# Side-chain swaps in a minibinder against ATP synthase subunit delta

A phenylalanine among several tyrosines marks the site on the target, ATP synthase subunit delta from Lactobacillus johnsonii. Acidic and basic side chains border this helical patch, which faces a 67-residue, three-helix minibinder. All structures and outcomes here are computed, and none has been confirmed by experiment.

Target sequence: MALSREEIASRYSKALFAYAQDANSLDAVHEDMNVLLQVAKENPDMLRLLSDPIIRKNQKEEFLSSFSDKFSSETKNFLDFLLEYRRFESLTAIIEAFNTLYDEYKNIASGTAVSAIKLNEDELSRISQAYAKKYGFKELILTNKVDPSILGGIILKVGDRIIDGSIRTRLQQIREQLIENR

Starting binder: MKTLEELEAEVREMFSRFLGPGVVSPKLIRLFAETVYDVDYARELYARGLSPEEVERRRRERLAARQ

Predicted starting complex, target first:
Amino acid sequence: MALSREEIASRYSKALFAYAQDANSLDAVHEDMNVLLQVAKENPDMLRLLSDPIIRKNQKEEFLSSFSDKFSSETKNFLDFLLEYRRFESLTAIIEAFNTLYDEYKNIASGTAVSAIKLNEDELSRISQAYAKKYGFKELILTNKVDPSILGGIILKVGDRIIDGSIRTRLQQIREQLIENR
Amino acid sequence: MKTLEELEAEVREMFSRFLGPGVVSPKLIRLFAETVYDVDYARELYARGLSPEEVERRRRERLAARQ
């Protein structure tokens, strides 16, 4: 069985992301990756040419420079790294995985957790992690607001979304149902 | 298959040629070397006929021992 394209892409995209993050060039590298993806689509033999062992390394380098001179140094160095270790057949998958990491990084959300008593840091962290995982955010930053009138449970307010799990609301719904059914 | 130490030395020399010595941190050099090694290691294990589950288990054990 051969190593999957997705497994290679996962490792190399994480290396690129860490490099770009350390160099404070994530946005520039992201733009370069999207340009490179479009070039690959418009030139379907590009990956075969760059991956062909018969073609000399200096010829591959000249071809790369024809469209990479405008890229950030981090992108250019990463492309040379891929050429050195012969990973260009995985380029498209690496770009897609990097863009997923970038999109996840930008998906930091903020919200308010309303509770009857103050939540500790561990409780807030667990709620944040559960919400972020369920809705696909990298991180949810929660501020706790105490409102004893909700009696118990939690009301989460994240952007336009409100998830009201308070005991106050549950009791109001039960009371209204009993009044209406009489 | 090159050892991780050999790959680390190669990657360090490569980035030194690109940018000059000491510009890319040792941590990043190790990250890039590990990235190459991890793919080569997995490919070697697959070539020996190991299952994907066994390959992944051995990769995790190697990475944990490195930490």
């Amino acid at each position: 069985m051969a190593l999957s394209r997705e497994e290679i892409a996962s490792r190399y995209s994480k290396a690129l992301f860490a490099y770009a993050q350390d160099a404070n060039s994530l946005d520039a590298v992201h733009e370069d990756m999207n340009v490179l993806l479009q070039v690959a689509k418009e030139n379907p033999d590009m990956l075969r040419l760059l991956s062909d062992p018969i073609i000399r390394k200096n010829q591959k380098e000249e071809f790369l420079s024809s469209f990479s001179d405008k890229f950030s140094s981090e992108t250019k160095n990463f492309l040379d790294f891929l050429l050195e270790y012969r990973r260009f057949e995985s380029l498209t998958a690496i770009i897609e995985a990097f863009n997923t990491l970038y999109d996840e990084y930008k998906n930091i959300a903020s919200g308010t957790a309303v509770s009857a008593i103050k939540l500790n840091e561990d409780e807030l962290s667990r709620i944040s992690q559960a919400y972020a995982k369920k809705y696909g955010f990298k991180e949810l930053i929660l501020t706790n607001k105490v409102d004893p009138s909700i009696l118990g449970g939690i009301i989460l307010k994240v952007g336009d979304r409100i998830i009201d799990g308070s005991i106050r609301t549950r009791l109001q719904q039960i009371r209204e149902q009993l009044i209406e059914n009489r | 298959m090159k050892t991780l130490e050999e790959l680390e030395a190669e990657v360090r020399e490569m980035f030194s040629r690109f940018l000059g010595p000491g510009v890319v941190s040792p941590k990043l050099i190790r990250l890039f070397a590990e990235t190459v090694y991890d793919v080569d290691y997995a490919r070697e294990l697959y070539a020996r006929g190991l299952s994907p589950e066994e390959v992944e288990r051995r990769r995790r054990e190697r990475l944990a021992a490195r930490q």

Each candidate is made from, and compared with, the best design so far, called the template.

## 1. T35Q

After T35Q, the predicted affinity for the target is lower. In the template, T35 on binder helix 2 rests against target R11 and Y12. The glutamine variant cannot be placed reliably on the target, so crowding by the longer side chain is only a possible explanation. The starting design remains the template.

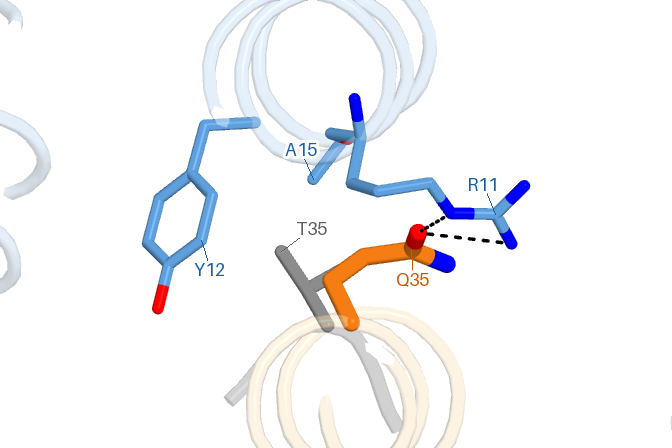
T35Q beside target R11, Y12 and A15, with the old side chain in gray, the new one in orange and target residues in blue. The close-ups each come from a single predicted structure, whose polar contacts are dashed; the text goes by what most predictions agree on, which may be fewer bonds.

## 2. T35V

The binder bearing T35V is predicted to underperform the template. Valine resembles threonine in shape and still meets target R11 and Y12, but binder L28 loses touch with target D22, and binder D38 fits less closely against R11. The threonine hydroxyl may suit these polar neighbours better than a methyl group, although it shows no hydrogen bond to them. T35 stays.

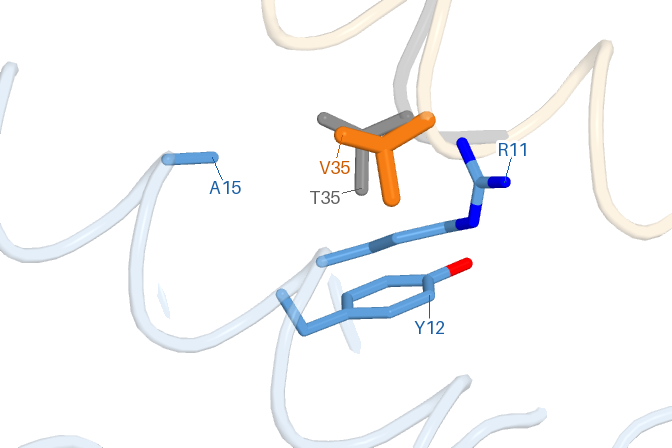
T35V with target R11, Y12 and A15.

## 3. Y46W

Y46W seems to diminish predicted affinity. On binder helix 2, tyrosine lies against target M1; tryptophan keeps that contact, hydrogen-bonds to the M1 backbone and reaches target A2. Binder L28 again parts from target D22, but the local contacts do not explain the decline. The swap is dropped.

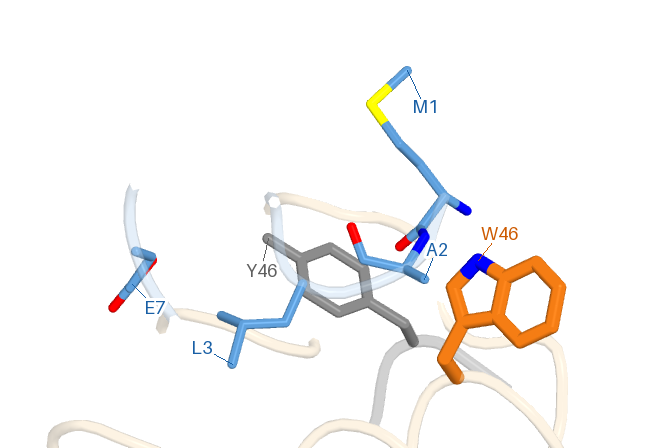
Y46W with target M1, A2, L3 and E7.

## 4. R43K

Swap in R43K and the binder is expected to bind much like the template. Arginine and lysine both put a positive charge from binder helix 2 near target R87, so any repulsion presumably persists. The template is unchanged.

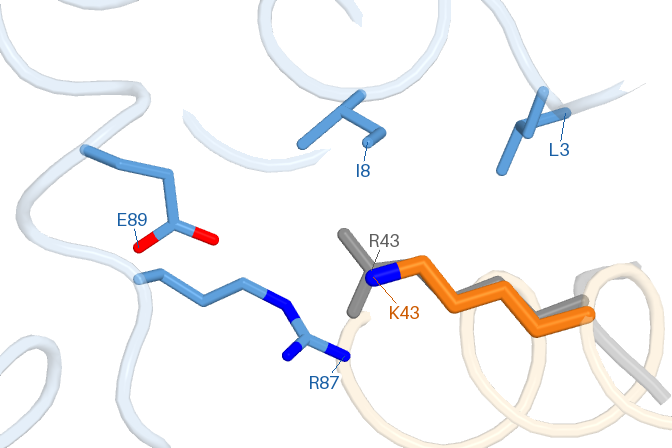
R43K with target L3, I8, R87 and E89.

## 5. L7W/F18T/L19E

If the binder takes on L7W/F18T/L19E, its modelled engagement with the target will likely be impaired. All three lie on binder helix 1, where W7 meets target Y85 as leucine did. Binder F18 covered target N77 and D80, whereas T18 only hydrogen-bonds to N77. Binder E19 also bonds to N77, replacing a leucine that grazed it and target Y19.

Elsewhere, salt bridges form to target E84 and D22, but binder E10 loses its hydrogen bond to Y85. The new polar contacts may not repay the loss of the phenyl ring, though no swap is tested alone. None is kept.

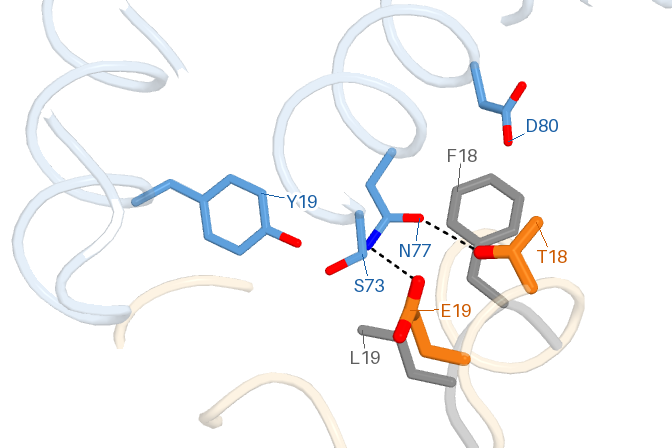
F18T and L19E with target Y19, S73, N77 and D80.

## 6. M14R/T35V/V39I

After M14R/T35V/V39I, the computed affinity is about the same. On binder helix 1, M14 touched target F81, E84 and Y85; arginine instead forms salt bridges with target D80 and E84, while approaching the target's positive K57. On helix 2, V35 retains threonine's partners, and I39 keeps target L3 and I8 while trading R87 for Y12. Because T35V alone is unfavorable, the other swaps may together offset it. The template stands.

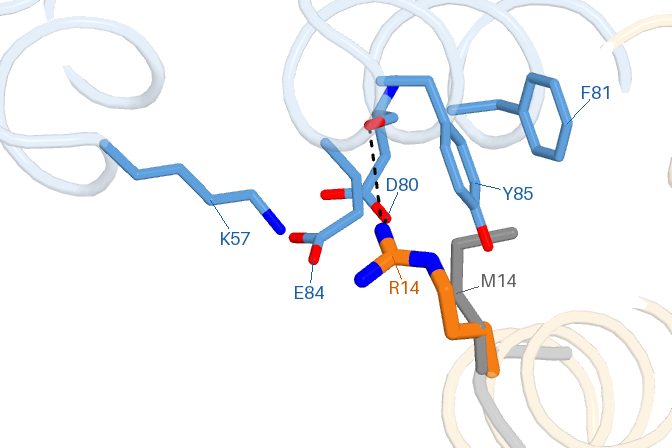
M14R with target K57, D80, F81, E84 and Y85.

## 7. M14F/L28I/R43E

The binder bearing M14F/L28I/R43E is predicted to outperform the template by a wide margin. Binder F14 keeps methionine's contacts with target F81 and E84 and exchanges Y85 for D80. On helix 2, I28 meets target A18, Y19 and D22, just as leucine did, and nearby binder S25 gains a hydrogen bond to D22.

Binder E43 turns a like-charge pairing with target R87 into a salt bridge. Relief of repulsion is a plausible contributor, but the gain belongs to the three swaps jointly. This candidate becomes the template.

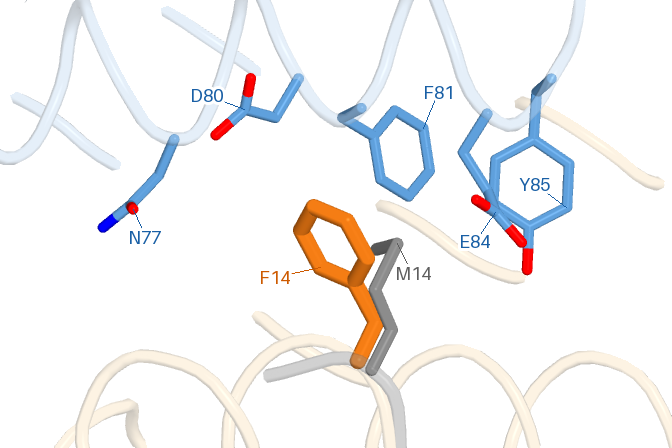
M14F with target N77, D80, F81, E84 and Y85.

## 8. F14K/F15N/E43L

F14K/F15N/E43L seems to diminish predicted affinity sharply. Binder K14 pairs with target E84 but gives up D80 and F81. Next to it, binder F15 leaned on target Y19, while asparagine finds no lasting partner. Binder L43 touches target I8 in place of the salt bridge to R87. Removing adjacent aromatic rings from helix 1 probably leaves less nonpolar surface buried, although the individual costs cannot be separated. All three swaps are discarded.

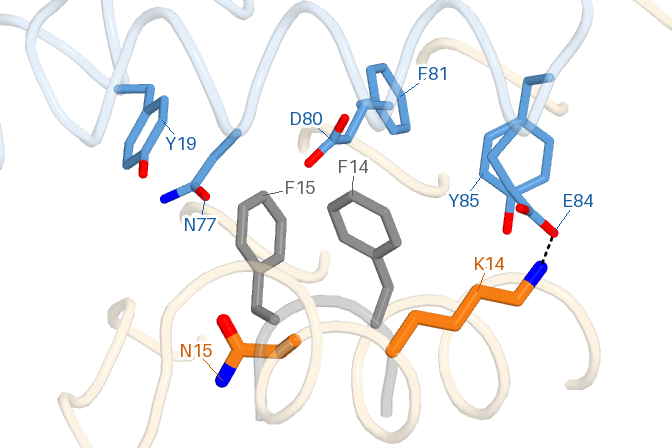
F14K and F15N with target Y19, D80, F81 and E84.

## 9. A42D

Swap in A42D and the design ends up a slightly stronger binder in the prediction. Alanine on binder helix 2 touched target L3; aspartate forms a salt bridge with target R11. Binder D38 loses its own bridge to R11, and binder R62 brings a like charge close to it, which may be why the gain is small. D42 joins the template.

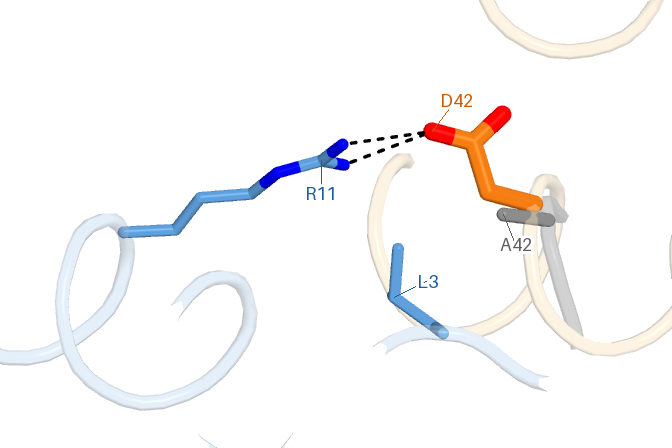
A42D with target L3 and R11.

## 10. E10L/F32V/E43F

If the binder takes on E10L/F32V/E43F, its engagement is expected to be severely impaired. In the template, binder E10 on helix 1 hydrogen-bonds to target Y85, and binder F32 on helix 2 nestles among target A15, Y19, F78 and F81. Binder E43 touches target L3 and pairs with R87. The swaps remove both carboxylates and shrink a central side chain, but with no dependable arrangement for the new complex, the cause is unresolved. The template is retained.

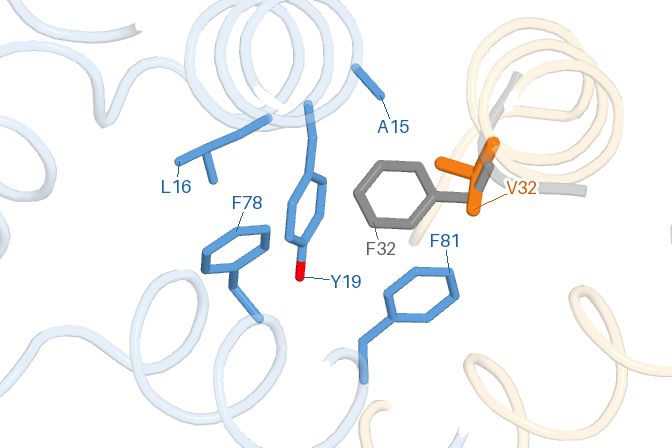
F32V with target A15, L16, Y19, F78 and F81.

## 11. D40I

After D40I, the predicted affinity is essentially unchanged. Aspartate on binder helix 2 formed a salt bridge with target R87, which isoleucine merely brushes. The bridge appears dispensable here, perhaps because binder E43 also pairs with that arginine. The template keeps D40.

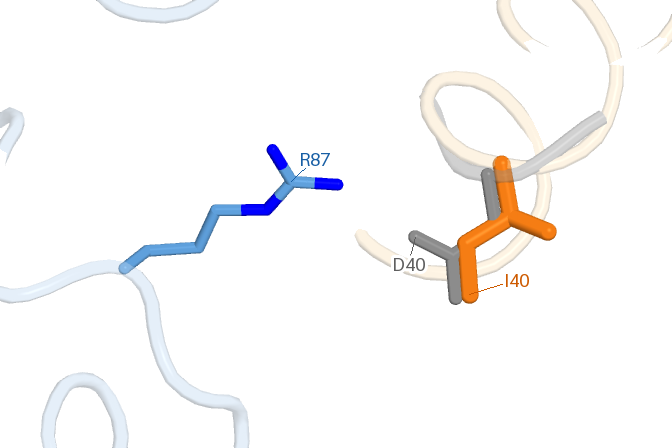
D40I with target R87.

## 12. F14R

The binder bearing F14R slightly outperforms the template in the computed comparison. Phenylalanine lay across target D80, F81 and E84; arginine leaves F81 and forms salt bridges with both acids, while binder F15 shifts from target Y19 to N77 and F81. Charge pairing probably supplies the gain, tempered by the lost ring and by nearby target K57. R14 is carried forward.

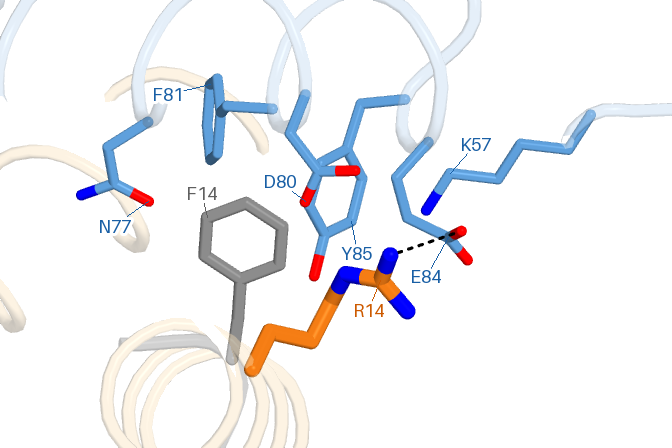
F14R with target K57, D80, F81 and E84.

## 13. E43Y

E43Y seems to leave predicted affinity intact. Tyrosine gives up the salt bridge to target R87, keeps target L3 and adds I8. Nonpolar contact may compensate for the lost charge pair, suggesting that this position does not require an acid. E43 stays in the template.

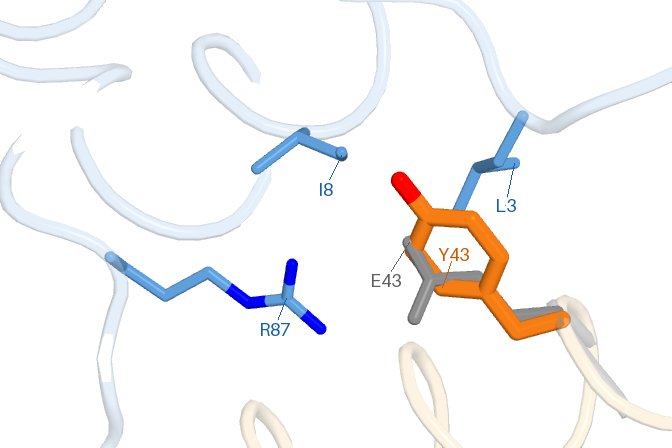
E43Y with target L3, I8 and R87.

## 14. F32L

Swap in F32L and the modelled binding is about that of the template. Leucine retains target F81 but loses A15, Y19 and F78. Binder F15 and T35 pick up target Y19 and A15, respectively, and may thereby make up for the smaller side chain. The swap is not adopted.

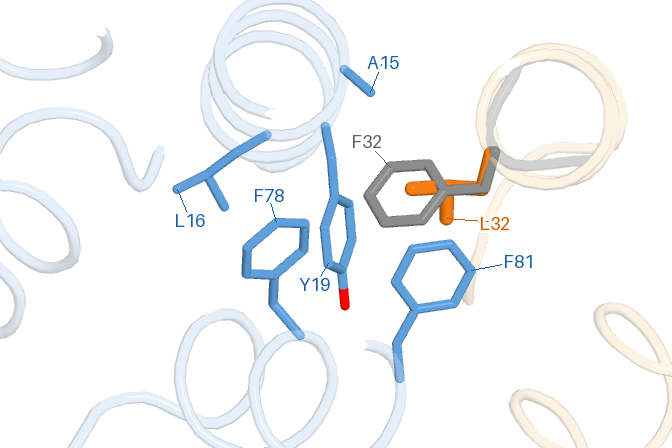
F32L with target A15, L16, Y19, F78 and F81.

## The best design and what the target favors

The best design carries M14R/L28I/A42D/R43E. It is predicted to bind far better than the start, and its interface is modelled with confidence.

Final binder: MKTLEELEAEVRERFSRFLGPGVVSPKIIRLFAETVYDVDYDEELYARGLSPEEVERRRRERLAARQ

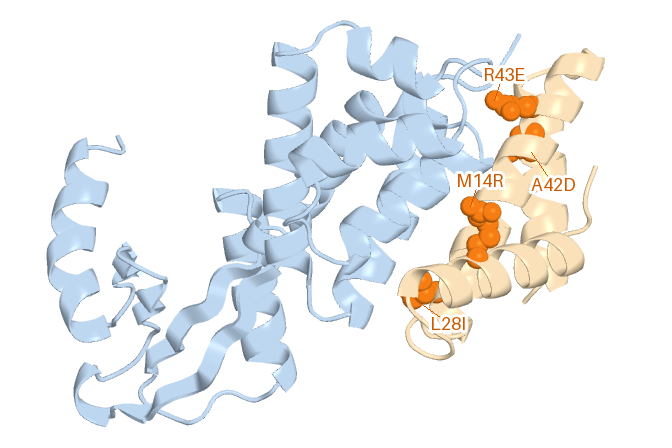
The final complex, with the target in pale blue, the binder in pale orange and side chains that differ from the start as orange spheres.

The predictions favor a nonpolar center, with binder V11, F15, I28, L31, F32 and V36 covering the target surface around A15, Y19, F81 and Y85. Binder position 32 accepts leucine as well as phenylalanine. Threonine is preferred to glutamine or valine at 35, and tyrosine to tryptophan at 46.

At the rim, they modestly favor complementary charges: arginine at binder position 14 for target D80 and E84, and aspartate at 42 for target R11. Near target R87, binder position 43 takes glutamate or tyrosine and 40 tolerates isoleucine, while a positive charge at 43 is probably best avoided. They also disfavor combinations that replace binder F15 or F18 with small polar residues, or that join F32V with the loss of E10 and E43, although no single swap in those sets can be assigned the blame.